# Two helices against one: designing a minibinder for a nucleotidyltransferase-domain protein

The target is the polymerase nucleotidyl transferase domain-containing protein from the bacterium Arsenicibacter rosenii; the sequence used here may be only one domain of it.

Target sequence: MPYGAVVLPPETVSEVFVWNEQRQRLWDSYLCFKRKLRDLLLVDCRYWIDGSFSTKKDNPGDIDIVVLIPYEEFTKNIDQLKLLRRSVADVDCYFVETFPPEHPRYNIAKADELTWYYFFRTDRRKRLKGFIEINW

The binder is a minibinder of 87 residues, and it starts from this sequence.

Starting binder sequence: NKKEEEEAKKEEKIIKEAEKKIEKLIKKLKKLDKEKAEELAVEIFGELYDYFGELQKFKNEKLKSLFAKILTKKYKETEKILEEKAQ

The two are predicted to dock like this:
């Protein structure tokens, strides 16, 4: 089984993880959030999905995501991003700012990214696991 | 500016101790078979996670950047070793 981020097409995520009405409701909330973010940033982003939605649990309460956003778009839109975080029920969202390797802030931002990567790739028993990545 | 100097010395000590601790674990990781290597790698990632928490508390910007660079490099090194053993 793969460890870390498993890159999947959105249609595959829908096919595999949306098997009942509650999960369809969460997926629709995620799509609503994604559309709002896309309208704001006008670029594609990397989305990490973890939590009970990515497990076999029938009725997860929410969908947990991390969105990795290039620093230029992040800086331009920081106030609107704060508002967007709270704008869709059932979506528990965090943003991670990314930099190219040559940028002086690359390593500090990478440390933040790796903190979230550790949370998503490690289960409660401190074992490696996968989580979903969608690029859109 | 004595307070800033004392804080910087504490931060330098944290960096040195972290680098030494993680490097010792990485040397051990290189010697282990696949199953034991995975278990130790998770321990190393956990230590790096704790040090990323300490990094957020750093006040000296040069030392913060240096520590972030060291921790990120050790993380990537650990990943590479784990990947090599999985082949």
């Amino acid at each position: 089984m793969p460890y870390g981020a498993v890159v999947l097409p959105p249609e595959t995520v829908s096919e595999v993880f949306v098997w009942n009405e509650q999960r369809q409701r969460l997926w629709d909330s995620y799509l609503c959030f994604k559309r709002k973010l896309r309208d704001l940033l006008l670029v594609d982003c990397r989305y990490w999905i973890d939590g009970s939605f990515s497990t076999k649990k029938d009725n997860p309460g929410d969908i947990d995501i991390v969105v990795l956003i290039p620093y230029e778009e992040f800086t331009k839109n920081i106030d609107q991003l704060k508002l967007l975080r709270r704008s869709v029920a059932d979506v528990d969202c965090y943003f991670v700012e990314t930099f190219p390797p040559e940028h002086p802030r690359y390593n500090i931002a990478k440390a933040d990214e790796l903190t979230w990567y550790y949370f998503f790739r490690t289960d409660r028993r401190k074992r490696l696991k996968g989580f979903i990545e969608i690029n859109w | 500016n004595k307070k800033e100097e004392e804080e910087a010395k504490k931060e330098e000590k944290i960096i040195k101790e972290a680098e030494k601790k993680i490097e010792k674990l990485i040397k051990k990781l290189k010697k282990l078979d696949k199953e034991k290597a995975e278990e130790l790698a998770v321990e190393i990632f956990g230590e790096l996670y704790d040090y990323f928490g300490e990094l957020q508390k750093f006040k000296n910007e040069k030392l913060k950047s240096l520590f972030a660079k060291i921790l990120t490099k050790k993380y990537k090194e650990t990943e590479k070793i784990l990947e090599e053993k999985a082949q």

Every structure and every binding outcome below is computed from modeled complexes; none of it has been measured.

## The site and the two helices that meet it

The site centers on a target helix that includes Asn107, Ile108, Ala111, Leu114, Thr115, Tyr118 and Arg121. Loop residues extend it, notably Tyr3, Lys126 and Leu128. It mixes greasy patches with polar and positively charged groups.

The binder meets it with helices 2 and 3. On helix 2, Glu38 hydrogen-bonds to the target's Tyr3, Val42 and Phe45 lie near Leu128, and Tyr49 and Phe52 continue along the target helix. On helix 3, Ala68 and Lys69 sit by Asn107, Tyr75 rests on Leu114, Lys76 hydrogen-bonds to Tyr106, and Glu79 forms a salt bridge with Arg121. This design is the first incumbent, and each variant is compared with the incumbent of its moment.

What happens when two small residues become large, with G46I on helix 2 and S65W on helix 3?

Result: Predicted binding is much weaker, so the incumbent stays. Gly46 only grazes the target's Tyr118, and Ser65 does the same at Ile108. The variant's modeled placement is too uncertain to show new contacts. The added bulk may not fit, but the two mutations can't be separated.

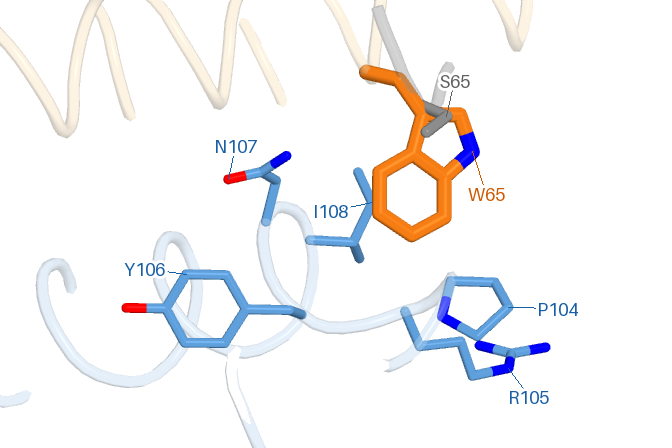
Close-up of S65W, with the old side chain in gray, the new one in orange and the target's Pro104, Arg105, Tyr106, Asn107 and Ile108 in blue. Throughout, dashed lines are the polar contacts of just the one model drawn; only those that persist from model to model count as bonds in the text.

Can helix 3 carry two arginines, through Y75R and E79R?

Result: No; this variant underperforms the incumbent by a wide margin in silico and is dropped. Tyr75 had rested on the target's Leu114, and Glu79 had paired with Arg121. An arginine at 79 would set positive charge against positive charge, a likely part of the problem, though no reliable pose confirms it.

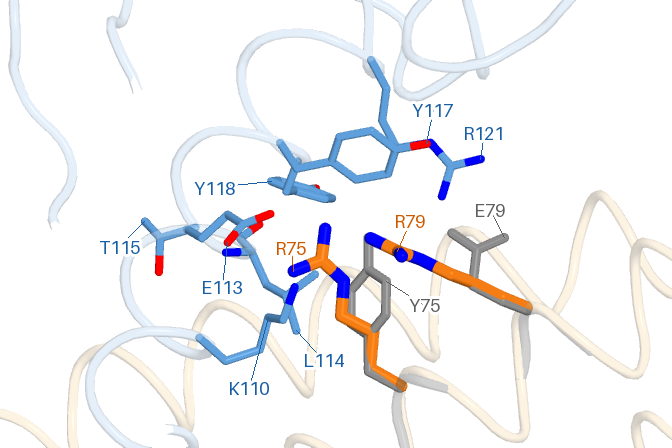
Close-up of Y75R and E79R, laid onto the earlier design's pose, with the target's Lys110, Glu113, Leu114, Thr115, Tyr117, Tyr118 and Arg121.

Does more bulk suit helix 3 in the form of A68M and Y75W?

Result: Predicted affinity drops sharply, and the incumbent is kept. Ala68 had nestled against the target's Asn107 and Ile108, while Tyr75 covered Leu114. Both replacements are larger, so crowding is a reasonable guess, but the model offers no dependable view of either one.

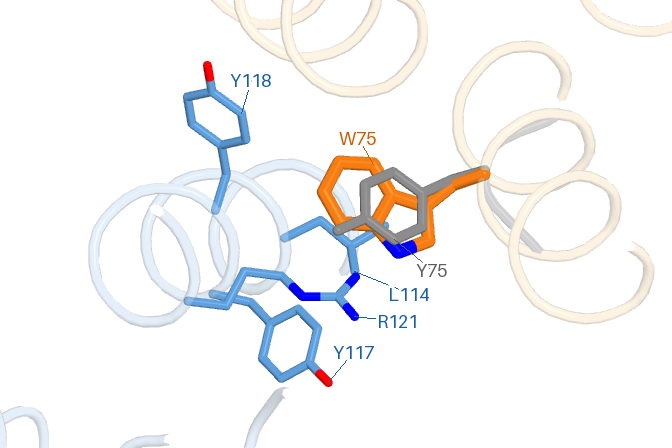
Close-up of Y75W, laid onto the earlier design's pose, with the target's Leu114, Tyr117, Tyr118 and Arg121.

How does the pair F52M on helix 2 and L82E on helix 3 fare?

Result: Predicted binding is far weaker, and neither mutation is carried forward. Phe52 had lain across the target's Ala111 and Leu114, whereas Leu82 made only slight contact with Leu128. The pair swaps an aromatic ring for a flexible chain and a greasy residue for a charged one. Either could hurt, and this variant can't say which does.

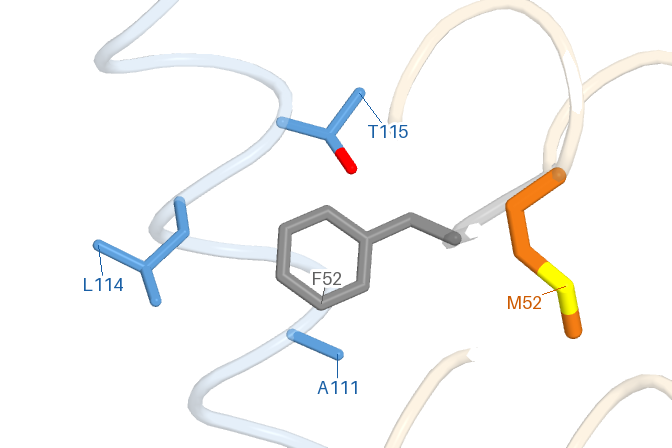
Close-up of F52M, laid onto the earlier design's pose, with the target's Ala111, Leu114 and Thr115.

What if both helices gain aromatic bulk, through Y49W and S65F?

Result: The variant falls far below the incumbent in predicted affinity, so the incumbent holds. Tyr49 had packed against the target's Thr115 and Tyr118, and Ser65 had lightly touched Ile108. Tryptophan and phenylalanine are both bigger than what they replace, which may strain the fit, but the new contacts can't be read with confidence.

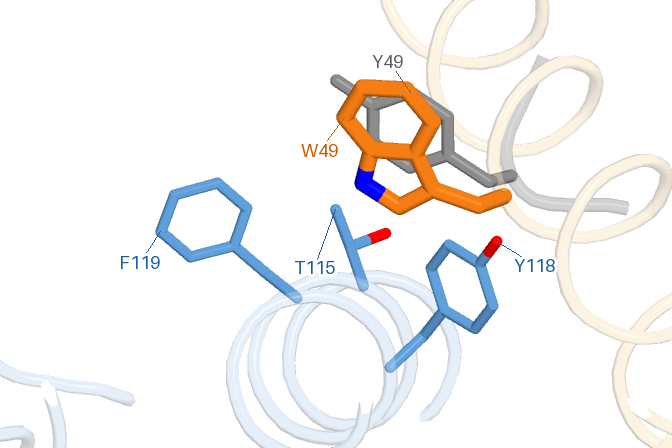
Close-up of Y49W, with the target's Thr115, Tyr118 and Phe119.

## The edge by Tyr3 and Leu128

Is the charge of Glu38 on helix 2 needed, or will the greasy side chain of E38M do?

Result: Predicted affinity decreases greatly, and Glu38 stays. This is a single mutation, so the loss belongs to this position. Glu38 both hydrogen-bonds to the target's Tyr3 and packs against it. Methionine's side chain can't form a comparable hydrogen bond, which probably matters, although the variant has no trustworthy pose to check.

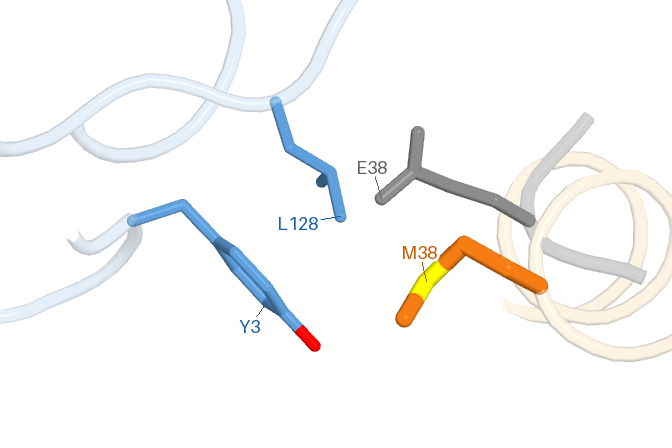
Close-up of E38M, with the target's Tyr3 and Leu128.

How much does one added hydroxyl matter in F45Y, on helix 2?

Result: A great deal, by prediction: binding is much weaker, and the incumbent is unchanged. Phe45 packs against the target's Tyr118 and Leu128. Tyrosine keeps the ring but brings a polar group to a largely greasy contact, a plausible cost. The modeled complex is too unsure to show where that group would go.

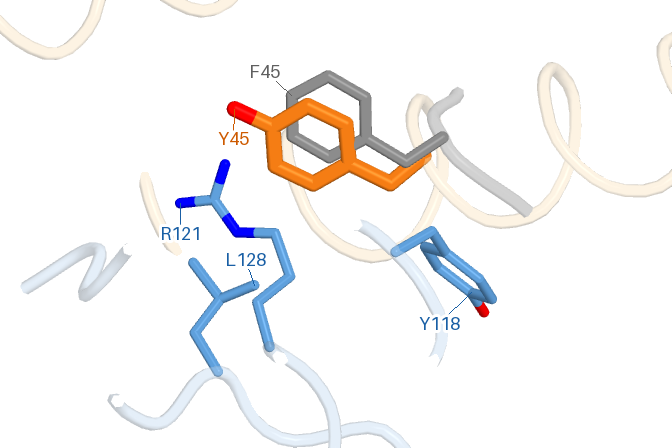
Close-up of F45Y, with the target's Tyr118, Arg121 and Leu128.

## Between Ile108 and Leu128

What do two polar swaps on helix 3, S65N and K76Q, do together?

Result: This variant outperforms the incumbent in silico and becomes the new one. Asn65 now packs against the target's Ile108, which Ser65 had only grazed. Lys76 had hydrogen-bonded to Tyr106, and Gln76 keeps no steady contact. Elsewhere, Lys64 reaches Ile108, Thr72 reaches Leu114 and Tyr75 reaches Tyr117. The added packing may outweigh the lost hydrogen bond, but the credit can't be divided between the two mutations.

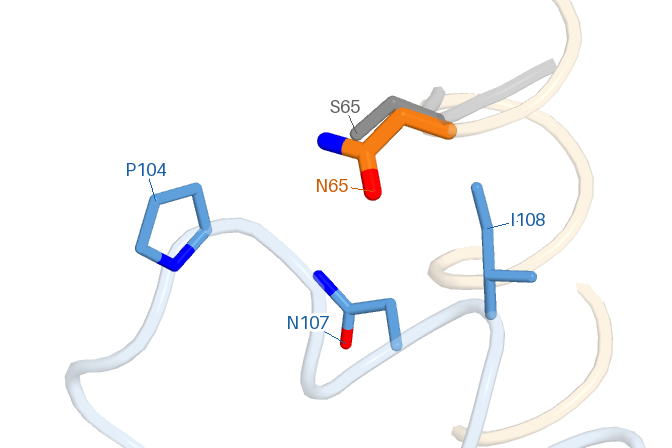
Close-up of S65N, with the target's Pro104, Asn107 and Ile108.

Can a smaller, more polar ring replace Phe45, as in F45H?

Result: Predicted binding is again much weaker, and Phe45 remains. As before, the phenylalanine sits on the target's Tyr118 and Leu128. Histidine is aromatic too, but its ring is polar, so it likely suits this greasy contact less well. No confident placement is available for the variant.

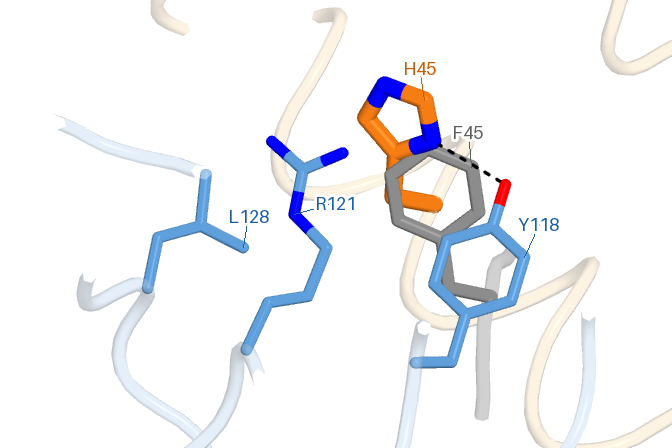
Close-up of F45H, with the target's Tyr118, Arg121 and Leu128.

What follows from trimming helix 3 at two places, with E79S and L82V?

Result: The variant underperforms badly in silico, and the incumbent stands. Glu79 had been paired with the target's Arg121, and serine has no charge to replace that salt bridge, a likely contributor. Leu82 had only a faint contact with Leu128, yet L82V can't be cleared of blame, because the two changes arrive together.

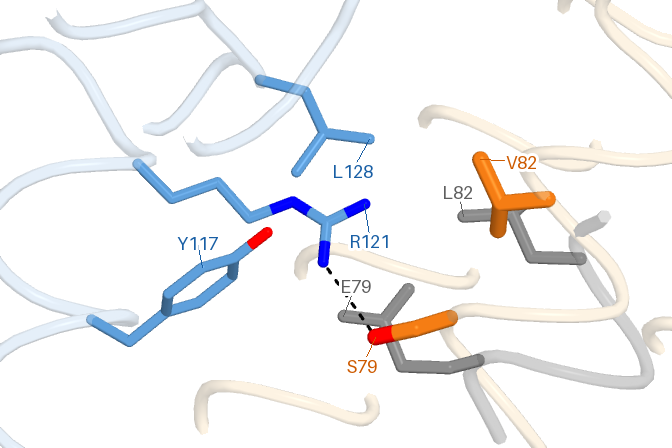
Close-up of E79S and L82V, with the target's Tyr117, Arg121 and Leu128.

## Around Leu114

Does a greasier residue suit the middle of helix 3, as in T72I?

Result: Yes, predicted affinity is higher, and Ile72 joins the incumbent. Thr72 had touched only the target's Leu114; Ile72 packs against Asn107, Lys110 and Leu114. Asn65 also picks up a hydrogen bond to Asn107. Since this mutation stands alone, the gain is its own, and the larger nonpolar surface is a fitting explanation.

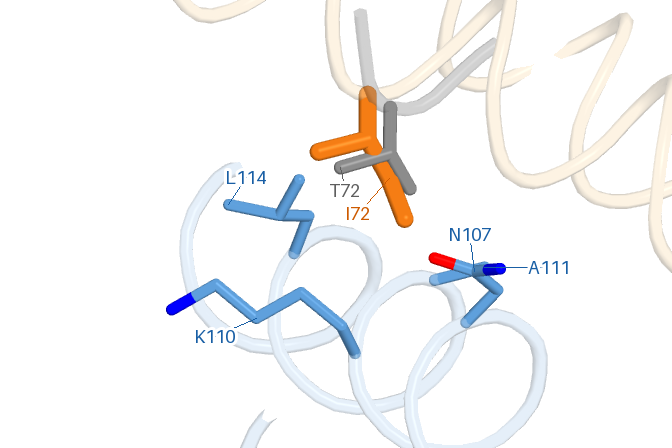
Close-up of T72I, with the target's Asn107, Lys110, Ala111 and Leu114.

What if Phe52 shrinks on helix 2 while the charge at 79 flips on helix 3, as in F52T and E79R?

Result: Predicted binding collapses relative to the incumbent, which is retained. Phe52 had covered the target's Ala111 and Leu114, and Glu79 had held its salt bridge to Arg121. Threonine offers less greasy surface, and arginine would face a like charge. Both are sensible suspects, but the variant's pose is unreliable and the two effects stay entangled.

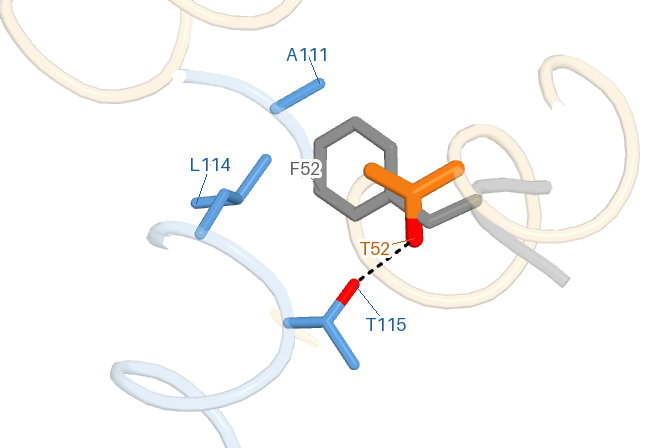
Close-up of F52T, with the target's Ala111, Leu114 and Thr115.

On helix 3, can Tyr75 lose its hydroxyl while position 79 gains a ring, in Y75F with E79Y?

Result: Predicted affinity is far lower, and both original residues stay. In the incumbent, Tyr75 packs against the target's Leu114 and Tyr117 and hydrogen-bonds to Arg121, while Glu79 forms a salt bridge with that same arginine. Phenylalanine lacks the hydroxyl and tyrosine lacks the negative charge, so weaker polar contact with Arg121 is a fair inference. The contacts that replace them aren't resolved.

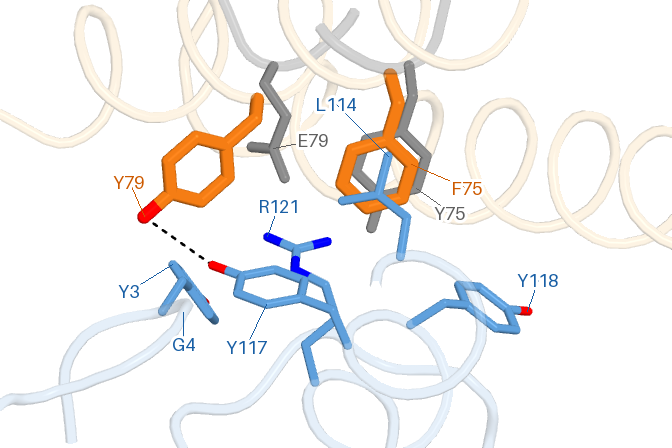
Close-up of Y75F and E79Y, with the target's Tyr3, Gly4, Leu114, Tyr117, Tyr118 and Arg121.

## From Thr115 to Tyr118

What do two positive charges bring, with Y49R on helix 2 and E83K on helix 3?

Result: Predicted binding is stronger, and this variant takes over as the incumbent. Tyr49 had packed against the target's Thr115 and Tyr118; Arg49 packs against Thr115 and Phe119. Position 83 has no steady contact before or after. Nearby, Phe52 gains Asp112 and Thr115 but loses Leu114, Ile72 gains Ala111, and Tyr75 loses Tyr117. These mixed shifts don't clearly explain the improvement, and the mutations aren't isolated.

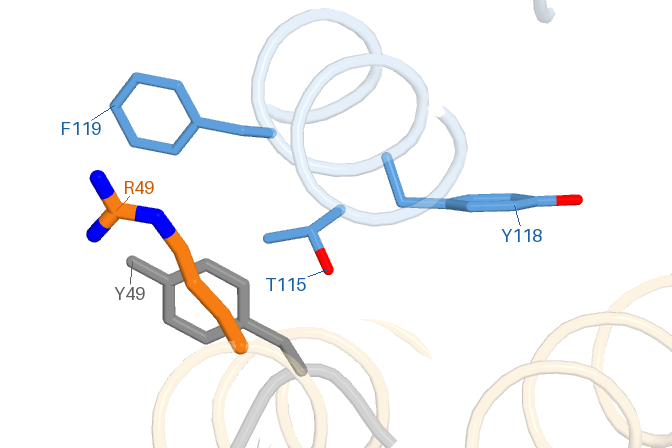
Close-up of Y49R, with the target's Thr115, Tyr118 and Phe119.

Will lysine serve equally well on both helices, in R49K and E79K?

Result: Predicted affinity is lower, though this is not a collapse, and the incumbent stays. Lys49 keeps the arginine's contacts with the target's Thr115 and Phe119. At 79, the glutamate had packed against and hydrogen-bonded to Tyr118 and formed a salt bridge with Arg121; Lys79 merely grazes Tyr118. The lost charge pairing is the likelier cause, but R49K may contribute.

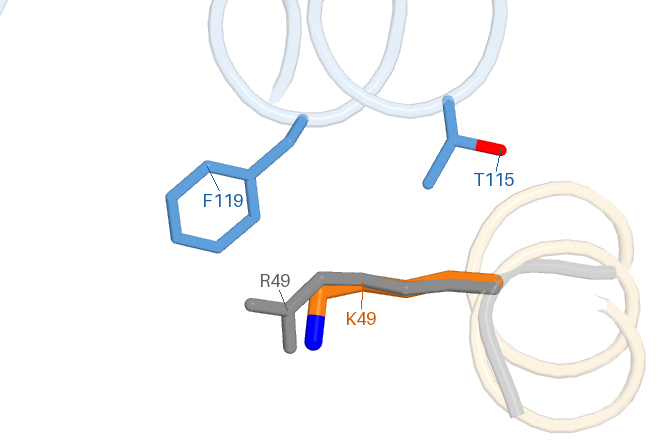
Close-up of R49K, with the target's Thr115 and Phe119.

Does a greasy residue help at position 56 of helix 2, through Q56L?

Result: Predicted affinity is essentially unchanged, and the incumbent keeps Gln56. The glutamine had only a slight contact with the target's Ile108, and leucine has no steady one. With so little at stake in the interface, a flat outcome makes sense.

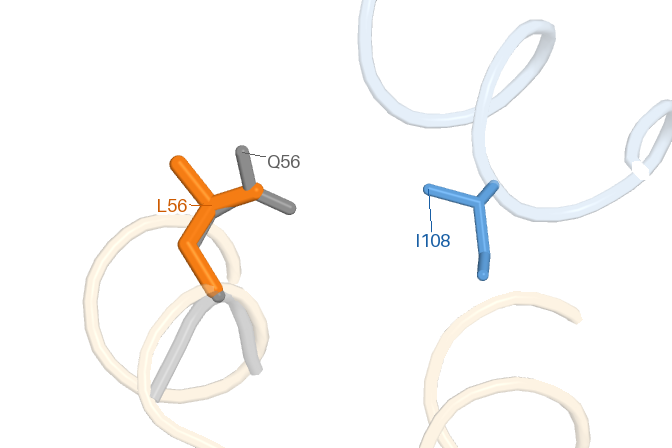
Close-up of Q56L, with the target's Ile108.

Can helix 3 exchange its chemistry, acid at 75 and base at 79, through Y75E and E79K?

Result: Predicted binding is much weaker, and the incumbent is kept. Glu75 still touches the target's Leu114 and hydrogen-bonds to Tyr118, but Tyr75's packing and hydrogen bond with Thr115 are gone. Lys79 loses the salt bridge to Arg121. Arg49 and the binder's Asp50 gain polar contacts with Thr122 and Lys126, while Glu38 loses Tyr3 and Leu128. The new polar contacts apparently don't compensate.

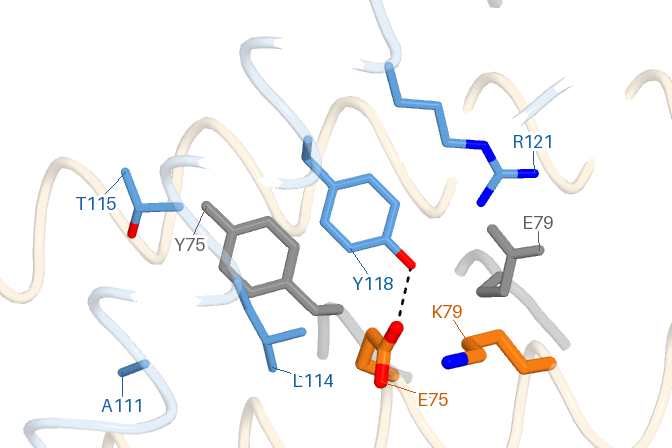
Close-up of Y75E and E79K, with the target's Ala111, Leu114, Thr115, Tyr118 and Arg121.

## The best design and what this site wants

The best design is the incumbent that carries S65N, K76Q, T72I, Y49R and E83K. Its predicted affinity is far higher than the starting design's, and its modeled interface is confident.

Final binder sequence: NKKEEEEAKKEEKIIKEAEKKIEKLIKKLKKLDKEKAEELAVEIFGELRDYFGELQKFKNEKLKNLFAKILIKKYQETEKILKEKAQ

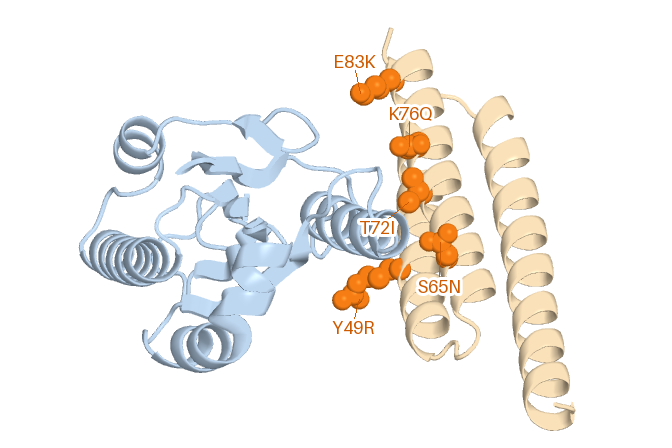
The whole final complex, with the target in pale blue, the binder in pale orange and the side chains that differ from the start as orange spheres.

The predictions favor a greasy center with polar anchors at its edges. The clearest lessons come from single mutations. Position 45 favors phenylalanine against the target's Tyr118 and Leu128, and the polar rings of tyrosine and histidine are best avoided. Position 72 favors isoleucine over threonine beside Leu114. Position 38 favors glutamate, which can hydrogen-bond to Tyr3, over methionine. Position 56 tolerates either glutamine or leucine.

Other lessons rest on paired mutations and are less certain. Position 79 favors a negative charge facing Arg121: every variant that replaces Glu79 does worse, always with a partner mutation. Tyrosine at 75 and phenylalanine at 52 also look worth keeping. Asparagine at 65 and arginine at 49 appear in improved variants, while large aromatic residues at either position appear in failed ones. Small residues at 46 and 68 seem prudent, since the bulkier versions did poorly in combination.